Target, 4-oxalocrotonate tautomerase from Bacillales: MPIVTIQVTREGTAPDRESITAEEKAALIKGASELLLNVLNKPLEATFVVIEEVDTENWGWGGLPALEYRRQLADKMK

Starting binder, a 92-residue minibinder: SNNVLALIQVIDEDGNVILTLIIDEDGQLTVAFASGMSDDIRIRLIEGFIRIAEEFLEVLRRTRPRQARRLARNIPALRRYLRALKRRRDRS

Predicted starting complex, target first:
Amino acid sequence: MPIVTIQVTREGTAPDRESITAEEKAALIKGASELLLNVLNKPLEATFVVIEEVDTENWGWGGLPALEYRRQLADKMK
Amino acid sequence: SNNVLALIQVIDEDGNVILTLIIDEDGQLTVAFASGMSDDIRIRLIEGFIRIAEEFLEVLRRTRPRQARRLARNIPALRRYLRALKRRRDRS
Repeated sequence: MPIVTIQVTREGTAPDRESITAEEKAALIKGASELLLNVLNKPLEATFVVIEEVDTENWGWGGLPALEYRRQLADKMK
Repeated sequence: SNNVLALIQVIDEDGNVILTLIIDEDGQLTVAFASGMSDDIRIRLIEGFIRIAEEFLEVLRRTRPRQARRLARNIPALRRYLRALKRRRDRS
């Protein structure tokens, strides 16, 4: 079964951190499933879509948590 | 300011990653296709991701307009990449 994985950054920091809504998730699942059907000939019943919301401290970039790495790049450009 | 908005992977039945798409907050785009994928298929996949992004933005504009504006910056990048793919196909 083919799978589309969609990892999205959960914006903000605790306690104001926001999750994507059910309507937003449904749009992504529909769009991804139809893409595989229409372009790759994968039947809907064989296609999985997995959405993972990832807090920014759980994203690594440049050997650091992504938000910290971004701050370092911004400081170098000043 | 956040750096990565989304990482999208398409994985086939054999566990091979055939497309990786990274979308960041600043409108930068990374696209990687499995080797051997035809330009026609690459073009159709990018066209499909543009439609997905536009559909998602329509929903997001109603609920989170600031985040929608940030994501919308990626549409021009996707369209530029699409034009480059079409030019390559037309020369082959």

The site centers on a target strand running from Ile3 to Thr9 and a neighboring helix that includes Glu23, Glu24, Leu28, Leu35 and Val39. The binder's first strand pairs with the target strand, its first helix lies against the target helix, and its loops reach the edges of the site. All structures and outcomes here come from calculation, and none has been measured in an experiment. Every mutation is in the binder, and each mutant is built on, and compared with, the best design so far.

## Mutant 1

What happens when Leu45 to Ile is made in the binder's first helix?

Prediction: The modelled interface is essentially unchanged, and the starting design stays in place. Leu45 rests against the target's Leu35, Val39 and Leu40, whereas Ile only grazes them. Both side chains are hydrophobic, which may be why the looser fit is tolerated.

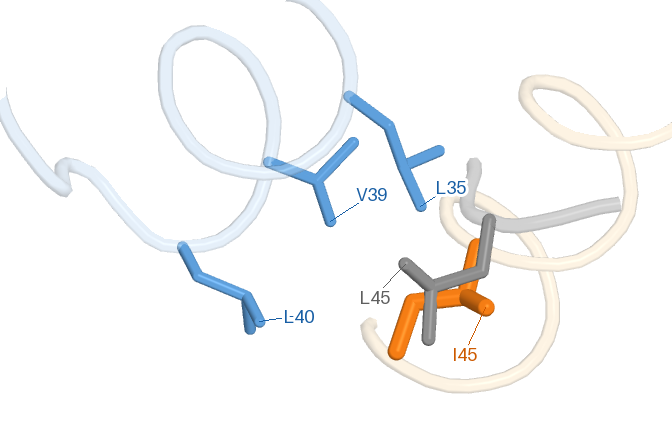
Leu45 to Ile beside target Leu35, Val39 and Leu40, with the old side chain in gray, the new one in orange and target residues in blue. Here and below, any dashes link polar atoms that lie close in one sampled model; the description keeps to bonds found in a majority of the models.

## Mutant 2

What does Arg62 to Tyr, near the end of that helix, do?

Prediction: Predicted affinity holds about level, and the mutation is not kept. Arg62 forms a salt bridge with the target's Glu23, while Tyr makes no lasting contact with the target. The bridge seems to add little, as is common for charge pairs exposed to water.

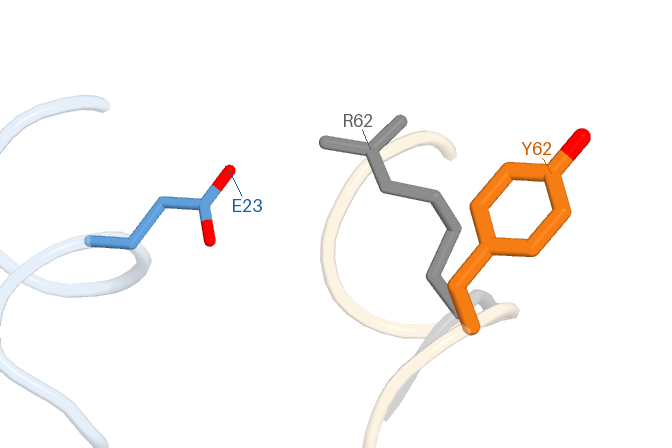
Arg62 to Tyr, shown with target Glu23.

## Mutant 3

How does Arg62 to Ile compare?

Prediction: The calculation has no real preference, so Arg stays. Ile cannot pair with the charge of target Glu23 and finds no other stable partner. An aliphatic side chain thus does about as well here as an aromatic or positive one.

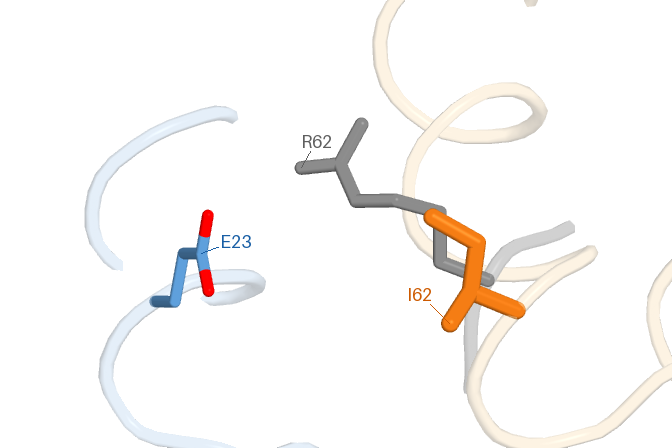
Arg62 to Ile, shown with target Glu23.

## Mutant 4

What follows from Glu13 to Tyr, in the loop after the binder's first strand?

Prediction: The mutation is predicted to destabilize the complex severely and is rejected. Glu13 sits against the target's Met1, Pro2 and Lys42 and forms a salt bridge with the lysine. The mutant cannot be placed reliably, so its contacts are unknown. Loss of the negative charge, the bulk of the ring, or both could be responsible.

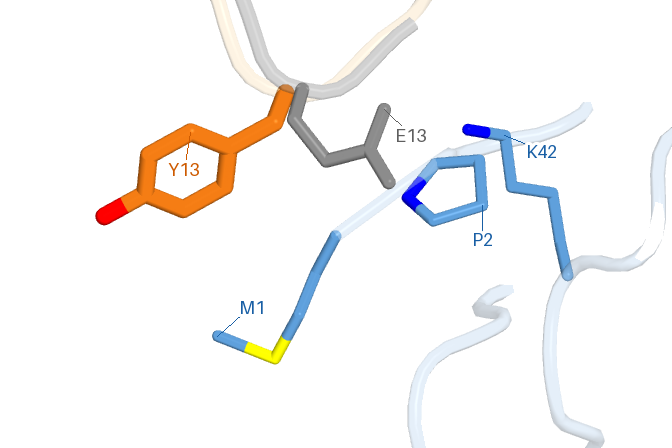
Glu13 to Tyr near target Met1, Pro2 and Lys42.

## Mutant 5

What is the effect of trimming a side chain with Arg62 to Ala?

Prediction: The mutant is about equal by the score and is set aside. The bridge to target Glu23 disappears, as does a separate one between binder Arg70 and target Glu11. Since even a methyl group suffices, position 62 appears to bear little of the load.

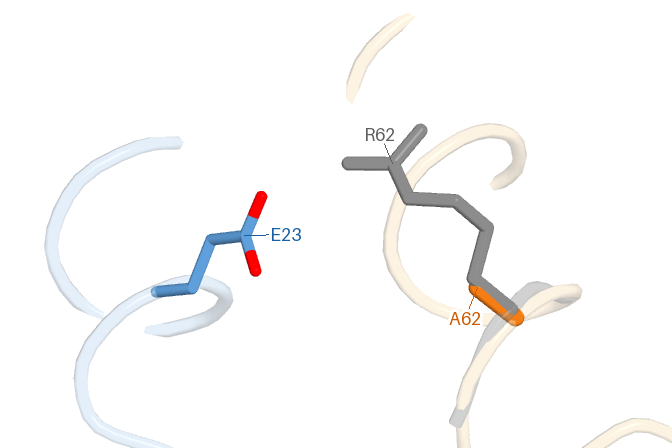
Arg62 to Ala, shown with target Glu23.

## Mutant 6

How does Ile52 to Leu, midway along the first helix, fare?

Prediction: Modelled stability hardly moves, and Ile is retained. Ile52 lies against the target's Gly31 and Leu35, while Leu shifts to Gly31 and Ala32. The small glycine and alanine probably leave room for either hydrophobic shape.

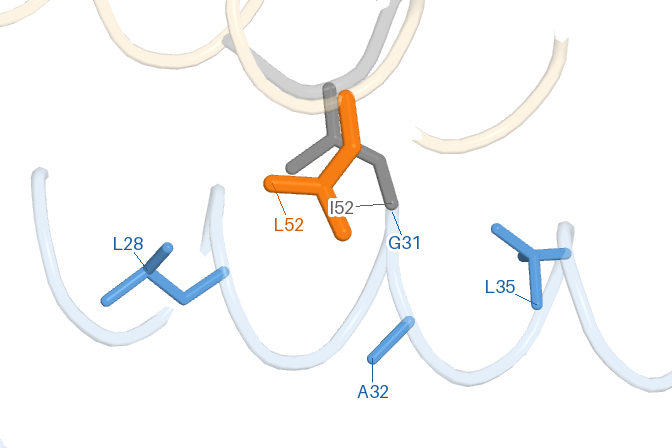
Ile52 to Leu among target Leu28, Gly31, Ala32 and Leu35.

## Mutant 7

What comes of Gln9 to Leu in the binder's pairing strand?

Prediction: The modelled interface deteriorates, and the mutation is dropped. Both residues make the same backbone hydrogen bond with target Thr5, so the contacts do not explain the loss. A polar side chain may be better suited to this place opposite a threonine.

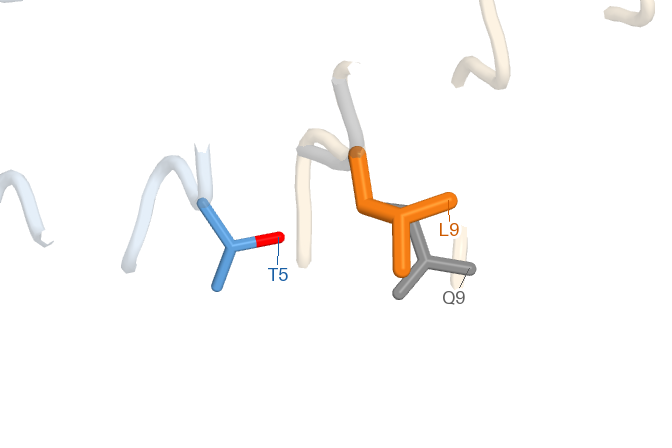
Gln9 to Leu opposite target Thr5.

## Mutant 8

What does Ala6 to Asp do in the same strand?

Prediction: Predicted affinity decreases, so Ala remains. Ala6 only brushes the target's Gln7 and Val8. Asp gains hydrogen bonds to the backbone and side chain of target Thr9 and touches target Trp59. These gains may not repay the cost of drawing a charge out of water, and Asp is also a poor strand former.

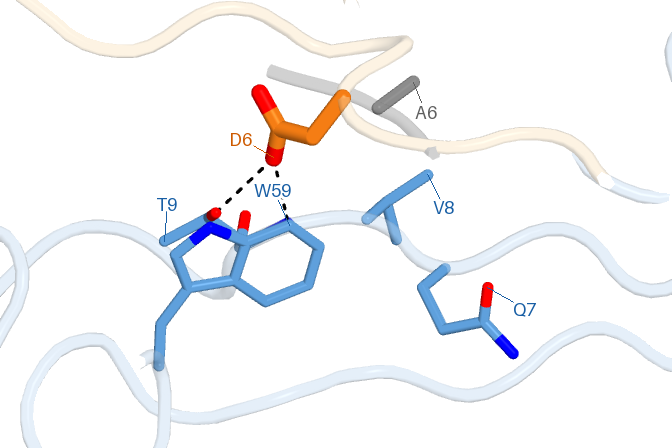
Ala6 to Asp with target Gln7, Val8, Thr9 and Trp59.

## Mutant 9

How does the binder respond to Gln9 to Phe?

Prediction: This mutant is disfavored by the calculation and is discarded. Gln9 pairs through its backbone with target Thr5, but with Phe the binder's position is too uncertain to assign contacts. Together with the Leu result, this suggests that sizeable hydrophobic side chains suit position 9 less well than Gln.

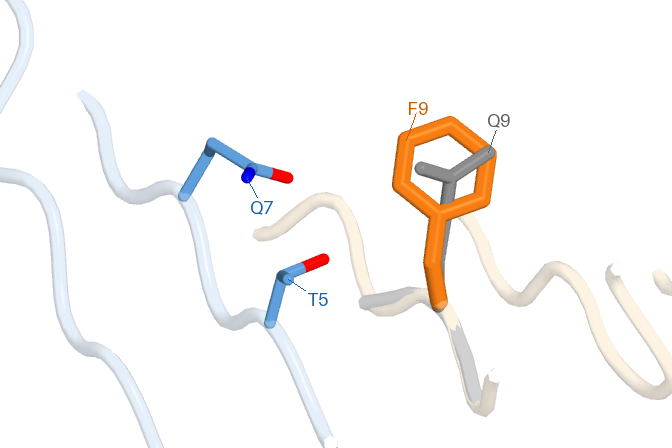
Gln9 to Phe beside target Thr5 and Gln7.

## Mutant 10

What happens with Leu7 to Arg, also in the pairing strand?

Prediction: The complex is predicted to be about as stable as before, and Leu stays. Arg preserves the backbone pairing with target Gln7 and the contact with target Trp59. It exchanges packing against Gln7 for a hydrogen bond to it, apparently an even trade.

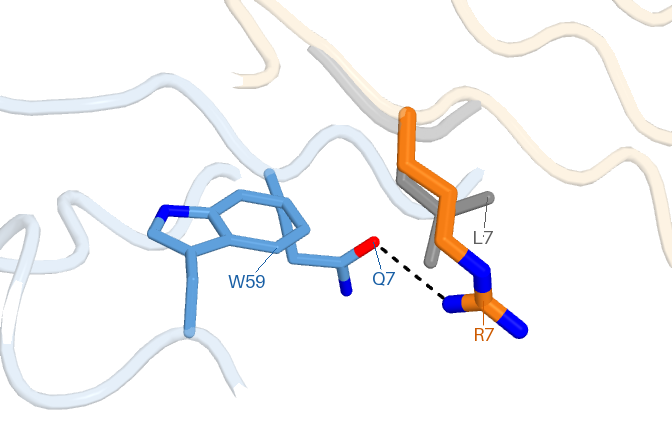
Leu7 to Arg with target Gln7 and Trp59.

## Mutant 11

What results from combining Leu5 to Val and Val10 to Ile in that strand?

Prediction: The modelled interface improves, and this mutant becomes the best design so far. Position 5 keeps its backbone hydrogen bond with target Thr9, and position 10 still leans on target Leu36, so the contacts offer no clear explanation. Val favors strands more than Leu does, and Ile offers more hydrophobic surface than Val. Either could help, but neither mutation is tested alone.

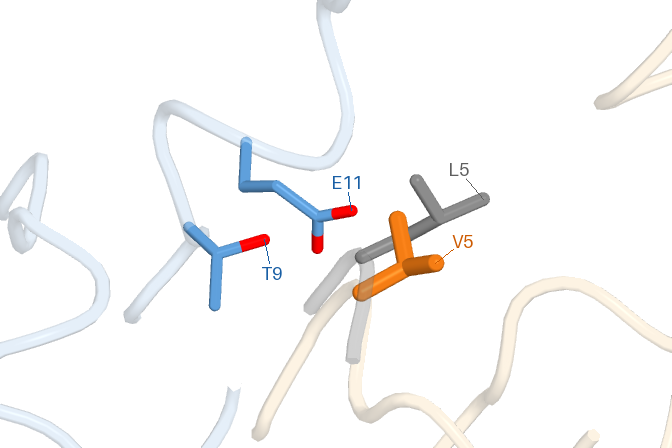
Leu5 to Val near target Thr9 and Glu11.

## Mutant 12

With Val5 and Ile10 in place, what does Phe56 to Tyr in the first helix do?

Prediction: Predicted affinity increases, and Tyr56 is carried forward. Both rings lie against the target's Glu24 and Leu28. Tyr may suit this partly polar, partly hydrophobic patch because it keeps the ring and adds a hydroxyl, although no new hydrogen bond appears in this model.

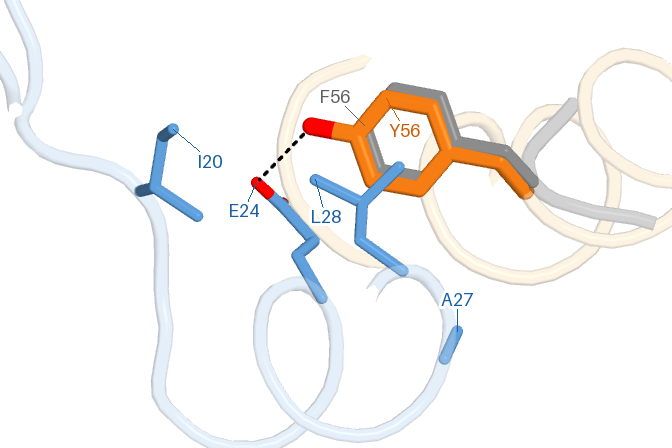
Phe56 to Tyr among target Ile20, Glu24, Ala27 and Leu28.

## Mutant 13

How do Glu13 to Trp in the loop and Gly48 to Leu in the first helix fare together?

Prediction: The pair is far inferior by the score, and neither is kept. Before the change, Glu13 engages the target's Met1, Pro2 and Lys42, and Gly48 lies just within reach of target Leu35. Afterward, no dependable arrangement of the complex emerges. The earlier Tyr13 result makes Trp13 a suspect, but Leu48 could also crowd the target helix.

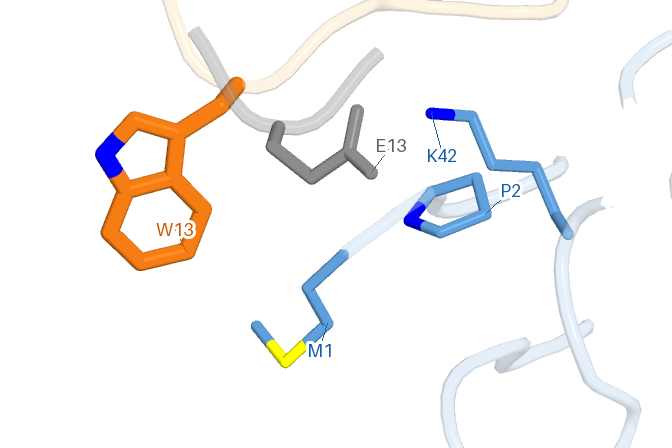
Glu13 to Trp near target Met1, Pro2 and Lys42.

## Mutant 14

What does Leu7 to Arg do now that the binder carries Val5, Ile10 and Tyr56?

Prediction: The calculation again finds little difference, and Leu is retained. Arg keeps the backbone pairing and hydrogen bonds to target Gln7, but lacks Leu's packing on Gln7 and target Trp59. Binder Ile10 gains contact with target Val4, while binder Glu13 stops packing against target Pro2 and Lys42. These shifts seem to balance.

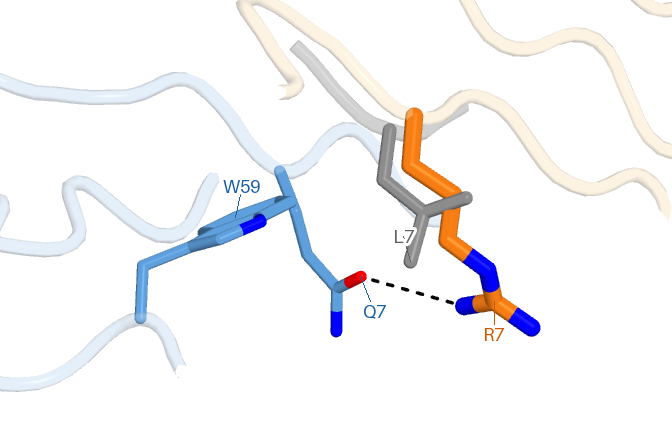
Leu7 to Arg with target Gln7 and Trp59.

## Mutant 15

What follows from Arg44 to Phe, early in the first helix?

Prediction: The modelled interface deteriorates sharply, so Arg stays. Arg44 hydrogen bonds to the backbone of target Asn38 and lies against target Val39. Phe retains the Val39 contact but cannot donate that bond. Exposed carbonyls at the end of a helix welcome a positive donor, which may explain why this arginine matters so much more than Arg62.

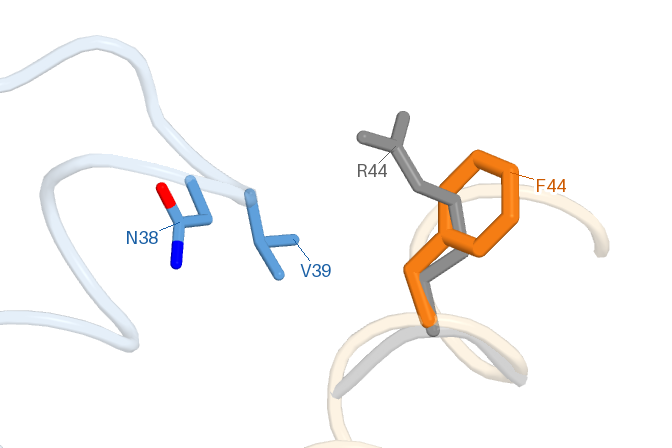
Arg44 to Phe beside target Asn38 and Val39.

## Mutant 16

What is the effect of Arg62 to His?

Prediction: Predicted affinity is nearly the same, and His is not adopted. The salt bridge with target Glu23 gives way to a faint contact, and binder Ile11 loses its packing on target Ile3. The result fits the tolerance this position shows for Tyr, Ile and Ala.

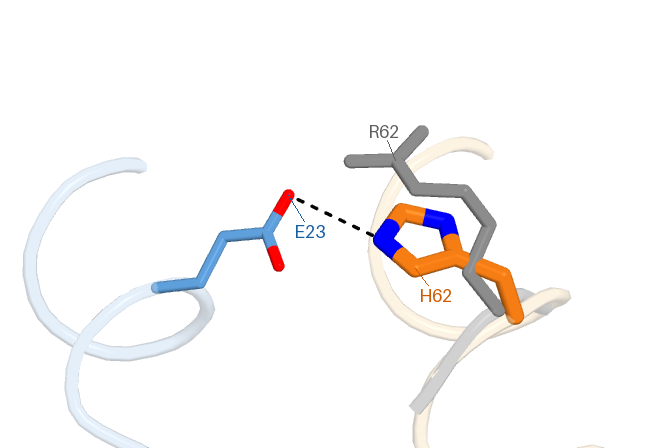
Arg62 to His, shown with target Glu23.

## Mutant 17

What comes of Asn3 to Met, in the loop before the pairing strand?

Prediction: The mutation is predicted to stabilize the complex and joins the best design so far. Asn3 touches target Arg70, whereas Met settles against the target's Thr9, Trp61 and Ala66. Its flexible, nonpolar side chain plausibly suits this largely hydrophobic patch. Other shifts may contribute: binder Val4 gains a backbone hydrogen bond to target Trp59 as binder Leu7 loses contact with that residue, and binder Arg64 gains a salt bridge with target Glu18.

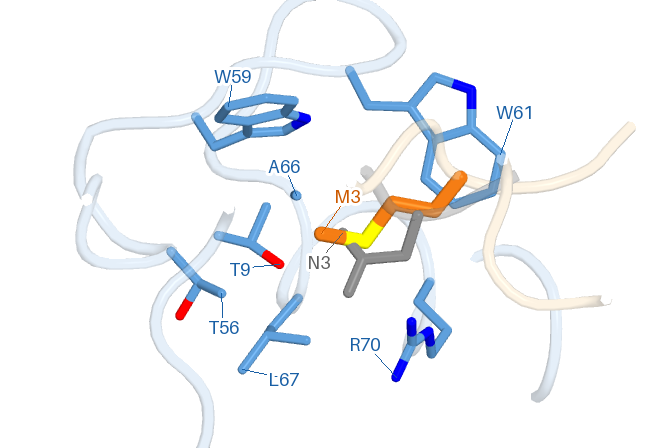
Asn3 to Met with target Thr9, Trp59, Trp61, Ala66 and Arg70 among the surrounding residues.

## Mutant 18

What happens when Leu7 to Arg is paired with the loop mutation Glu25 to Ser?

Prediction: The result is roughly a tie by the score, and neither mutation is kept. Arg7 again hydrogen bonds to target Gln7, while Ser25 gives up the salt bridge that Glu25 makes with target Arg70. Binder Val4 moves its backbone bond from target Trp59 to Thr9, binder Tyr56 gains a hydrogen bond to target Glu24, and binder Arg64 lets go of target Glu18. Arg7 is neutral in earlier designs, so the Glu25 bridge is probably dispensable.

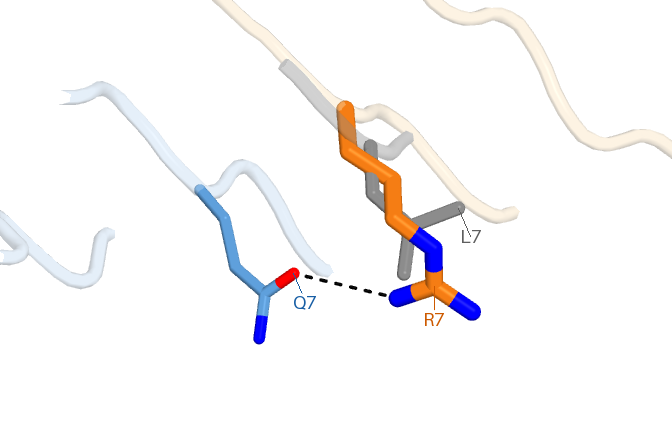
Leu7 to Arg opposite target Gln7.

## Mutant 19

How do Leu7 to Asn and Ile11 to Gly, both in the pairing strand, fare together?

Prediction: Predicted affinity decreases steeply, and both are rejected. Backbone pairing survives, and Asn7 trades packing on target Gln7 for a hydrogen bond, but Gly11 has no side chain to lay against target Ile3. Binder Val4 also stops packing on target Trp59. New contacts from binder Ile10 to target Val4 and from binder Arg64 to the backbone of target Ser19 do not compensate. Asn and Gly are both weak strand formers, and the loss cannot be assigned to just one.

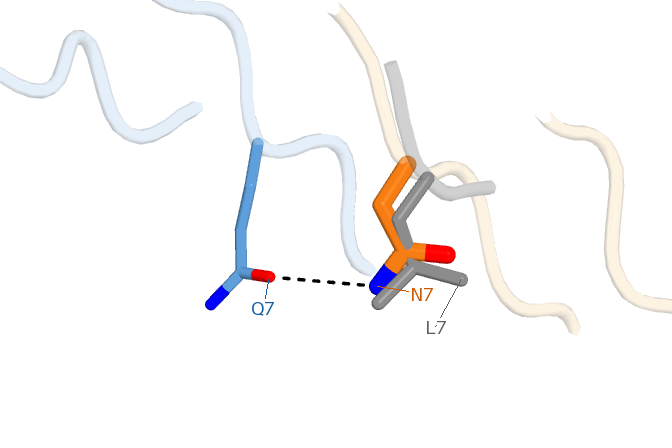
Leu7 to Asn opposite target Gln7.

## The final design

The best design overall is mutant 17, which carries Asn3 to Met, Leu5 to Val, Val10 to Ile and Phe56 to Tyr. It is far superior to the start by the score, and its interface is modelled with confidence.

Final sequence: SNMVVALIQIIDEDGNVILTLIIDEDGQLTVAFASGMSDDIRIRLIEGFIRIAEEYLEVLRRTRPRQARRLARNIPALRRYLRALKRRRDRS

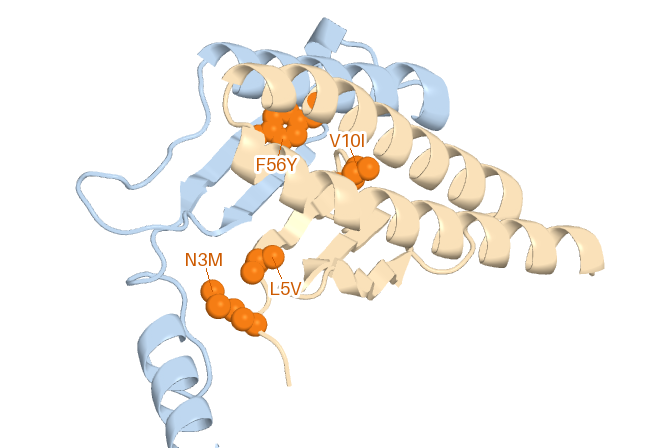
The whole final complex, with the target in pale blue, the binder in pale orange and side chains that differ from the start as orange spheres.

## What does this target want from a binder?

The predictions favor a strand that pairs with the target's Ile3, Thr5, Gln7 and Thr9. Along it, they favor Val5 and Ile10 as a pair, small Ala6 and polar Gln9, with Ile11 left against target Ile3 and either Leu or Arg at position 7. Just before the strand, Met3 suits the patch around target Trp61.

The binder's helix presents hydrophobic Leu45, Phe49 and Ile52 to the face around target Leu35, with similar shapes tolerated at 45 and 52. Tyr56 is preferred to Phe beside target Glu24 and Leu28. The polar anchors appear to be Arg44, donating to the backbone of target Asn38, and Glu13, paired with target Lys42. Position 62 accepts every replacement tried.

The calculations argue against aromatic rings at binder positions 13 and 44, Leu or Phe at 9, Asp at 6, and Asn7 combined with Gly11. They also caution against judging a design by its polar contacts alone, since new hydrogen bonds can accompany a poorer modelled interface and some salt bridges can be lost at little predicted cost.